Researcher: A tyrosine on one of the target's strands sits between two helices' worth of binder side chains. The target is a DUF497-containing protein from the Microgenomates group, and the binder is a 74-residue minibinder.

Target sequence: MDTPDLVSDVEGFDWDEGNKEKNWIKHGVHWKESEEIFNDEPVYFLDQKHSVDEERIRVHGTTLKGRLLAMIFTVRQQRIRVISVRDQNKKERVRYKAYINSLKDNHEKTKKT

Starting binder: QRRRRRRGRSYTREEAERLIERFVRILAGVTRFLARRNGRSIRELILRAFRSALNSIDDEELREALEAYIRALQ

Structure prediction before any mutation:
């Protein structure tokens, strides 16, 4: 019962043909690749520019094949709706890799108290 | 003095707390949904998501609000 009442329920992704087609045509990103980046060390950002009526969240992550993506999504009606997704640009890749490397500081010895 | 919008302060404390609360609820919900595939502790993954977002926030009130959630989960 320690489930926080503050947590939004999420049940899945909200894909339609328009969503899938636009990201594929514009950026060559398959909708399955978009889902993959949440599985391996996603890095989240608050998108302050579009926080008026709908929370938009940016996430950077890695696909199963190692492709580095930047995605903007929102949660609507308990589903993740991808607004846009594309390859990370150079600055984003540098920042993302630096952050991921900081997590690998293998001196983490959490046994210390 | 009522120029345009002042650049130095984007958020009041109350605005920051509301924005961060909504933000963390989404992050936690997405993380919980996706963590079912991962086998890792949901709490640990949520903390990672919050800490990753903290790295990109410059506004002091937003940072303090998010840091409070991180401390509460530790």
């Amino acid at each position: 019962m320690d489930t926080p009442d503050l947590v939004s329920d999420v049940e899945g992704f909200d894909w339609d043909e328009g969503n899938k087609e636009k990201n594929w045509i514009k950026h060559g990103v398959h909708w399955k690749e978009s889902e993959e980046i949440f599985n391996d060390e996603p890095v989240y950002f608050l998108d302050q520019k579009h926080s008026v009526d709908e929370e938009r969240i940016r996430v950077h992550g890695t696909t199963l094949k190692g492709r580095l993506l930047a995605m903007i999504f929102t949660v609507r009606q308990q589903r993740i709706r991808v607004i846009s997704v594309r390859d990370q640009n150079k600055k984003e890749r540098v920042r993302y890799k630096a952050y991921i490397n900081s997590l690998k500081d293998n001196h983490e010895k959490t046994k210390k108290t | 003095q009522r120029r345009r919008r002042r650049r130095g302060r984007s958020y009041t404390r109350e605005e920051a707390e509301r924005l961060i609360e909504r933000f963390v609820r989404i992050l936690a919900g997405v993380t919980r949904f996706l963590a079912r595939r991962n086998g890792r502790s949901i709490r640990e993954l949520i903390l990672r998501a919050f800490r990753s977002a903290l790295n990109s926030i410059d506004d002091e009130e937003l940072r303090e609000a998010l840091e409070a959630y991180i401390r509460a989960l530790q």

How do they fit together?

Modeller: All structures and outcomes here are computed, and none has been checked by experiment. That tyrosine is target Y44. The binder's second helix lies across target F38, I57, F73 and I80, while its third runs along the strand from target V43 to F45 and reaches Y99.

Researcher: Binder G29 only grazes target S8 and V10. Is the binder predicted to be weaker or stronger with G29->D?

Modeller: Neither. The new residue's backbone hydrogen-bonds to target S8, but its negative charge sits near target D9. The effects may cancel, and the starting binder remains the working design.

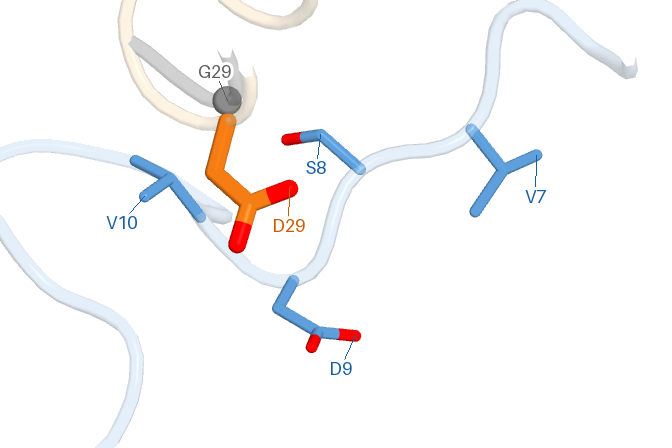
G29->D beside target V7, S8, D9 and V10, with the old side chain gray, the new one orange and target residues blue. The close-ups each come from a single predicted structure, whose polar contacts are dashed; the text follows the consensus of the predictions, so the two can differ.

Researcher: Binder F23 rests on target F45, L46 and I57, and binder R32 forms a salt bridge with target D9. Does F23->L + R32->E enhance predicted affinity?

Modeller: No, it is diminished. The leucine keeps only target I57, and the glutamate loses the salt bridge. Reduced hydrophobic coverage and the reversed charge could each contribute.

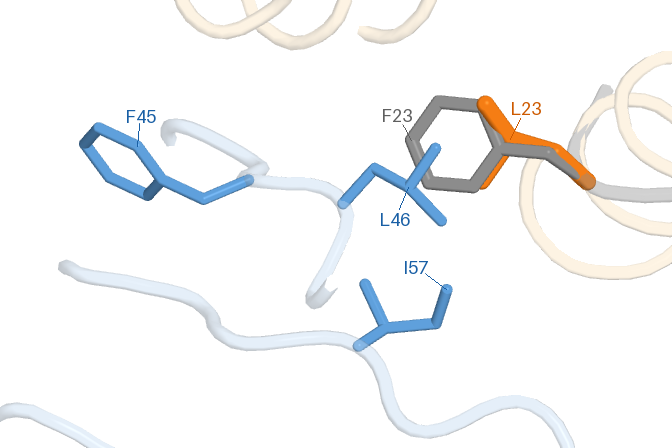
F23->L with target F45, L46 and I57.

Researcher: Binder R40 has no lasting target contact, and binder L62 brushes target L46 and Q48. True or false: R40->H + L62->Y would boost predicted affinity.

Modeller: False; it stays level. The histidine remains unengaged, while the tyrosine settles against target L46 and Q48. Extra packing at this edge seems to add little.

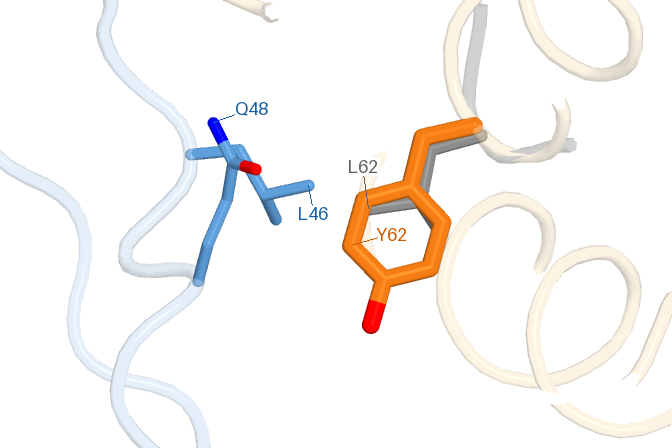
L62->Y with target L46 and Q48.

Researcher: Take binder R32 alone, the partner of target D9. Weaker or stronger with R32->L?

Modeller: Weaker, by prediction. Leucine merely skims target V7, and a new hydrogen bond from binder N38 to target N39 does not compensate. Both replacements at position 32 remove the positive charge, suggesting that it helps beside this acidic loop.

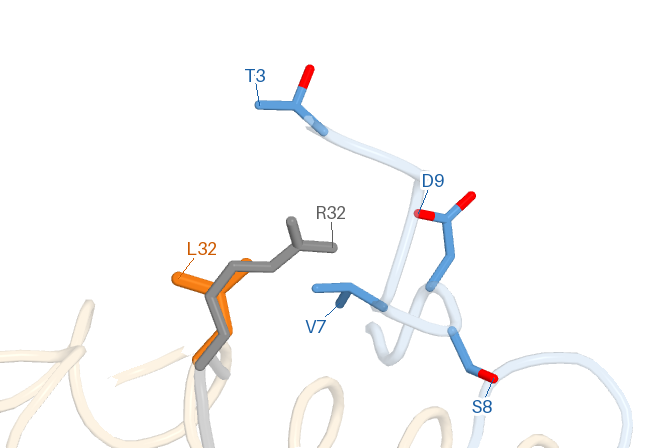
R32->L with target T3, V7, S8 and D9.

Researcher: Binder F23 covers target F45, L46 and I57, and binder A49 lies against target Y44. Does F23->W + A49->G enhance modelled affinity?

Modeller: No, it is diminished. Tryptophan contacts target Y44, L46 and I57 and hydrogen-bonds to the backbone of F45, while glycine almost loses Y44. Glycine may loosen the helix, or the larger ring may fit less well; the pair leaves that open.

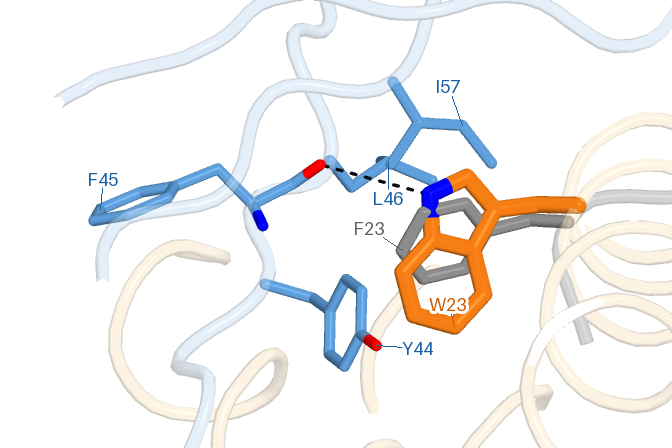
F23->W with target Y44, F45, L46 and I57.

Researcher: Now only binder A49, with its methyl group on target Y44. True or false: A49->L would boost predicted affinity.

Modeller: False; it drops sharply, and no reliable bound arrangement emerges. There are no new contacts to trust, but the likely explanation is that the helix sits too close to the tyrosine to admit leucine.

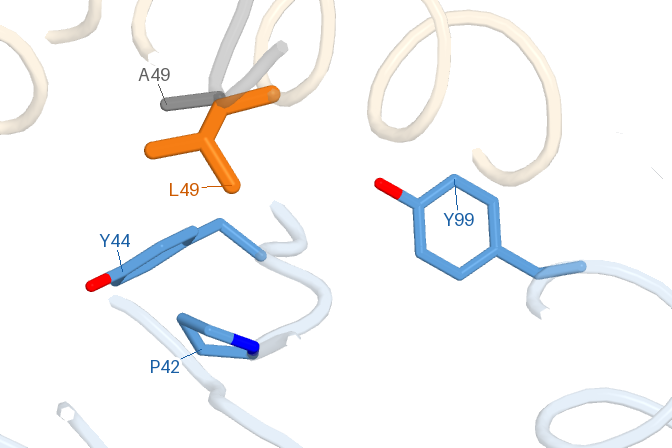
A49->L with target P42, Y44 and Y99.

Researcher: Binder R51 grazes target Y99. Binder S52 nestles against target V43 and Y99, hydrogen-bonding to the backbone of Y44 and, through its own backbone, to Y99. Weaker or stronger with R51->K + S52->V?

Modeller: Much weaker in the prediction. The lysine makes no lasting contact, and the valine touches target V43 and L103 without serine's hydrogen bonds. I suspect the missing hydroxyl, though two residues change.

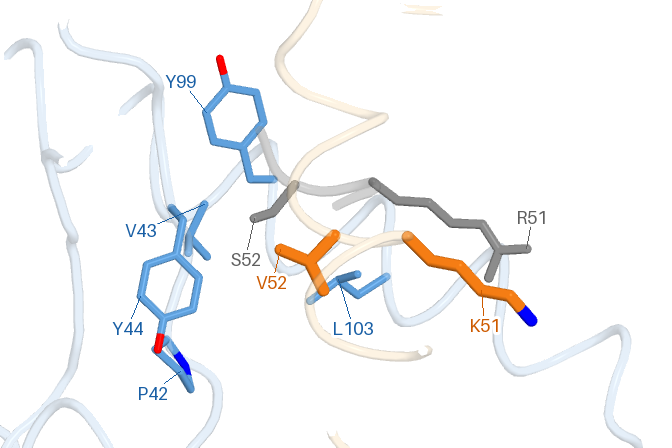
S52->V and R51->K with target P42, V43, Y44, Y99 and L103.

Researcher: Binder A49 and A53 both lean on target Y44. Does A49->E + A53->P enhance predicted affinity?

Modeller: No, it is greatly diminished. Both new residues still touch the tyrosine, so contact alone does not explain it. Glutamate brings bulk and charge to a seemingly tight spot, and proline tends to disrupt a helix; either could be responsible.

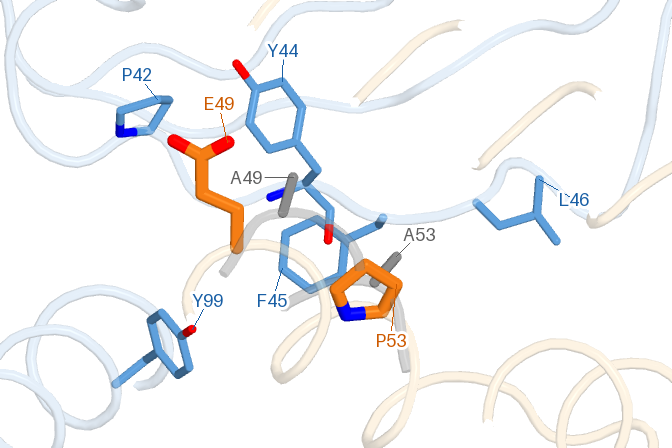
A49->E and A53->P with target P42, Y44, F45, L46 and Y99.

Researcher: Binder S41 has no regular target contact, whereas binder S52 hydrogen-bonds to target Y44 and Y99. True or false: S41->L + S52->A would boost computed affinity.

Modeller: False; it falls steeply. The leucine finds no partner, and the alanine keeps only its packing on target Y99. Alanine is too small to cause crowding, so the hydroxyl lost in both position 52 variants looks important, although neither isolates it.

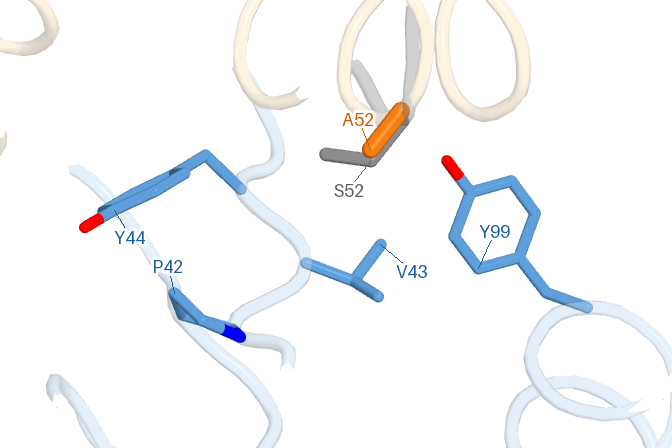
S52->A with target P42, V43, Y44 and Y99.

Researcher: Binder R37 just reaches target E35, and binder R51 just reaches target Y99. Weaker or stronger with R37->L + R51->K?

Modeller: Neither, as modelled. The leucine has no lasting contact, and the lysine grazes target Y99 as arginine does. Its tolerance here points further toward S52->V as the cause of the earlier drop.

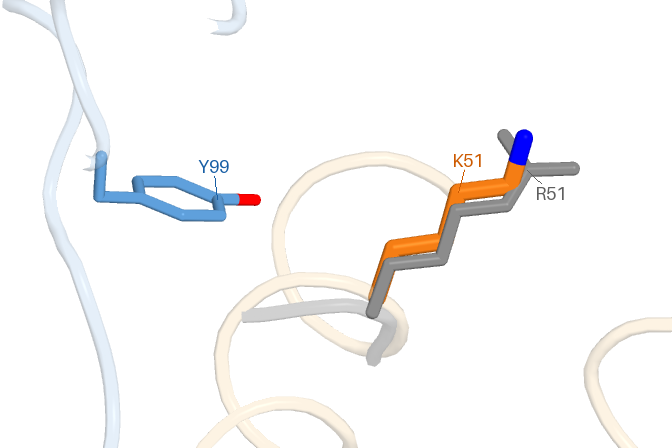
R51->K with target Y99.

Researcher: Stay with binder R37, at the fringe near target E35. Does R37->Y enhance predicted affinity?

Modeller: Yes, it is enhanced, and this variant becomes the working design. The tyrosine holds no stable contact with the target, and the backbone hydrogen bond from binder S52 to target Y99 drops out. The contacts do not explain the gain.

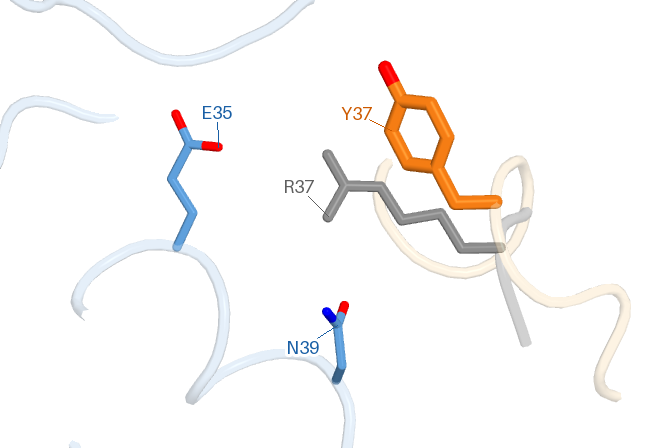
R37->Y with target E35 and N39.

Researcher: Binder R9 sits in a loop with no persistent target contact. True or false: R9->L would boost predicted affinity over the working design.

Modeller: False; it stays level. Leucine only brushes target Q48, probably too lightly to matter.

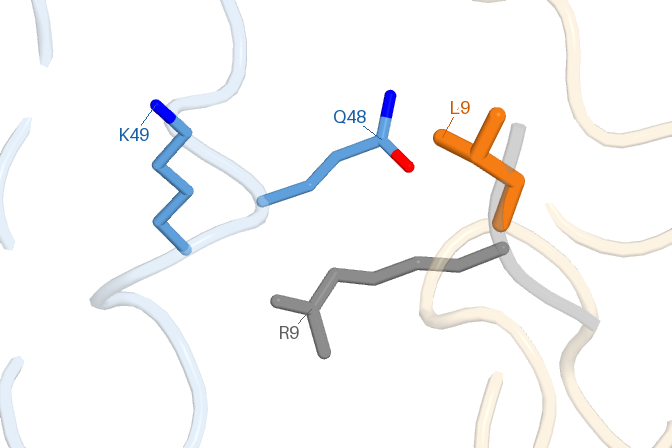
R9->L with target Q48 and K49.

Researcher: In the working design, binder I26 contacts target E55, I57 and V75, while binder L73 has no regular partner. Weaker or stronger with I26->T + L73->V?

Modeller: Stronger, by prediction, and both replacements join the working design. Threonine keeps target I57 and V75 but leaves E55, and valine skims target M1. Binder F33 gains target I80, while binder V30 loses target F38. A smaller side chain at 26 may let the helix settle differently, but neither replacement can be credited alone.

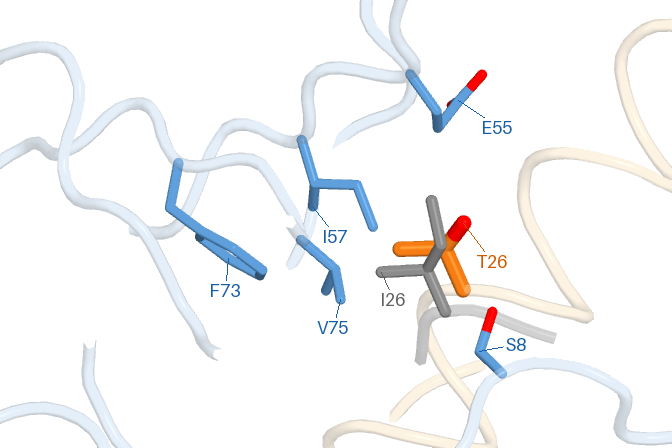
I26->T with target S8, E55, I57, F73 and V75.

Researcher: Binder R4, in the first helix, makes no sustained target contact. Does R4->L enhance modelled affinity?

Modeller: No, it is comparable. Leucine is equally unengaged, as expected for a position away from the interface.

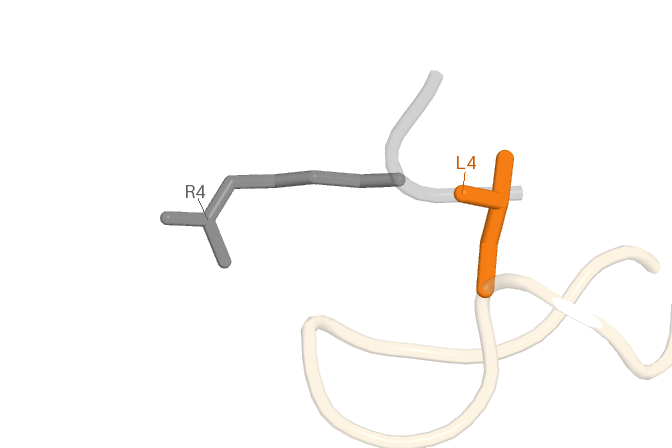
R4->L, with the old binder laid onto the new pose and no target residue close enough to draw.

Researcher: Binder S56 rests against target F45. True or false: S56->G would boost predicted affinity.

Modeller: False; it stays level. Glycine gives up target F45 and only grazes R95, suggesting that this serine's packing contributes little.

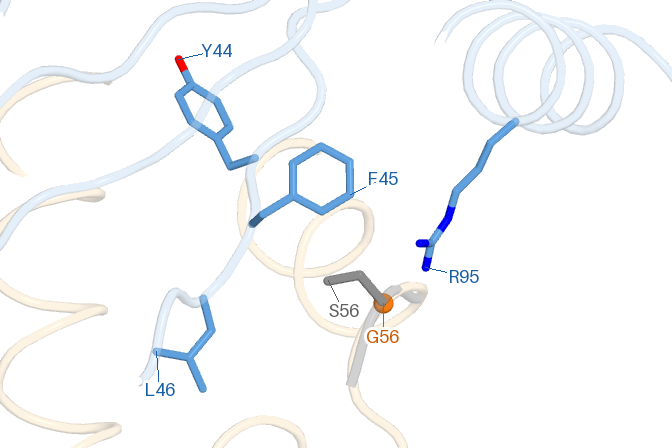
S56->G with target Y44, F45, L46 and R95.

Researcher: Binder I42, at the start of the third helix, has no lasting target contact. Weaker or stronger with I42->P?

Modeller: Neither, in the prediction. Proline also stays clear of the target, and binder N38 gains a hydrogen bond to target N39. Helices often accept proline in their first turn, which may explain the tolerance.

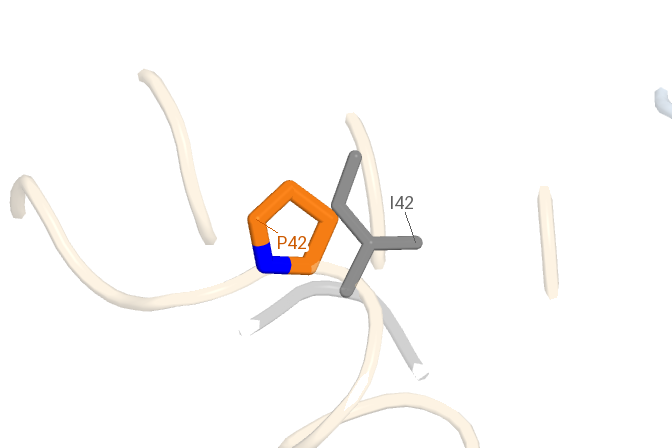
I42->P, with no target residue close enough to draw.

Researcher: Neither binder R4 nor binder F50 has a regular target partner. Does R4->L + F50->Y enhance predicted affinity?

Modeller: No, it is comparable. Neither new side chain engages the target, though binder V30 regains target F38. The added hydroxyl probably lies too far from the interface to count.

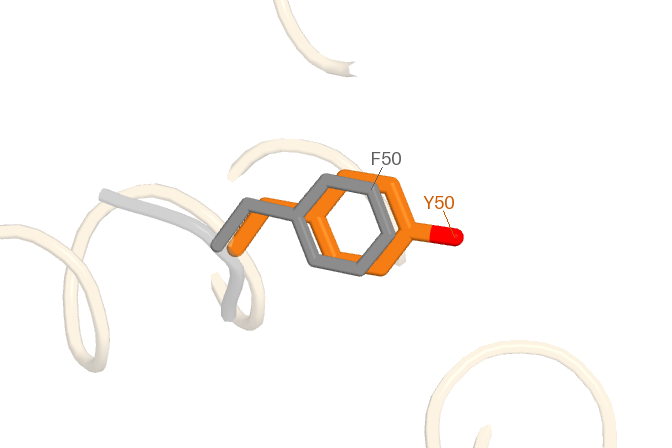
F50->Y, with no target residue close enough to draw.

Researcher: Binder R22 lies against target E55 and forms a salt bridge with it. Binder A53 touches target Y44, and their backbones share a hydrogen bond. True or false: R22->Y + A53->W would boost computed affinity.

Modeller: False; it falls a long way. Tyrosine still contacts target E55 but cannot form the salt bridge. Tryptophan lies on target F45 and L46, without alanine's ties to Y44, and binder I57 and L62 lose target L46. The lost charge pair, the bulky ring or both could account for it.

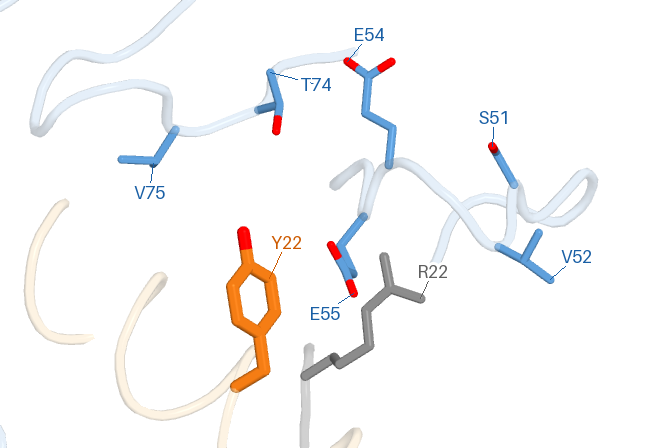
R22->Y with target S51, V52, E54, E55, T74 and V75.

Researcher: Which design comes out best overall?

Modeller: The working design carrying I26->T + R37->Y + L73->V. It is predicted to bind far better than the starting binder, and its modelled interface is confident.

Final binder: QRRRRRRGRSYTREEAERLIERFVRTLAGVTRFLARYNGRSIRELILRAFRSALNSIDDEELREALEAYIRAVQ

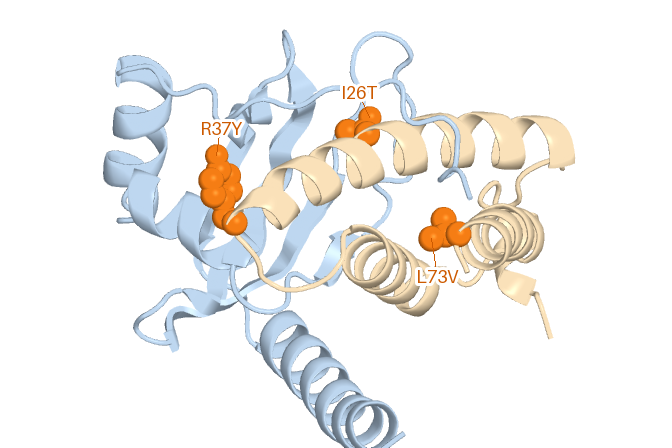
The whole final complex, with the target pale blue, the binder pale orange and side chains that differ from the start as orange spheres.

Researcher: What does this target want from a binder?

Modeller: The predictions favor a helix held close against the strand around target Y44, with small alanines at binder positions 49 and 53 and a serine at 52 that hydrogen-bonds to the strand's backbone. They favor keeping a hydrophobic face alongside: binder F23 over target F45, L46 and I57, L27 on Y44, V30 on F73 and I80, and F33 on the stretch from target V10 to F13. At binder position 26, the smaller threonine is accommodated beside target I57 and V75.

Around the rim, binder R22 pairs with target E55, and binder R40 and R48 with target E41. Arginine is also preferred at binder position 32, although its salt bridge is absent from the final model. Tyrosine is favored at 37 for reasons the contacts leave unclear, and most other peripheral replacements change little.

The clearest thing to avoid is bulk at binder position 49. The paired replacements also argue, less directly, against changing F23, losing the hydroxyl at 52, putting proline or tryptophan at 53, and removing the positive charge facing target E55.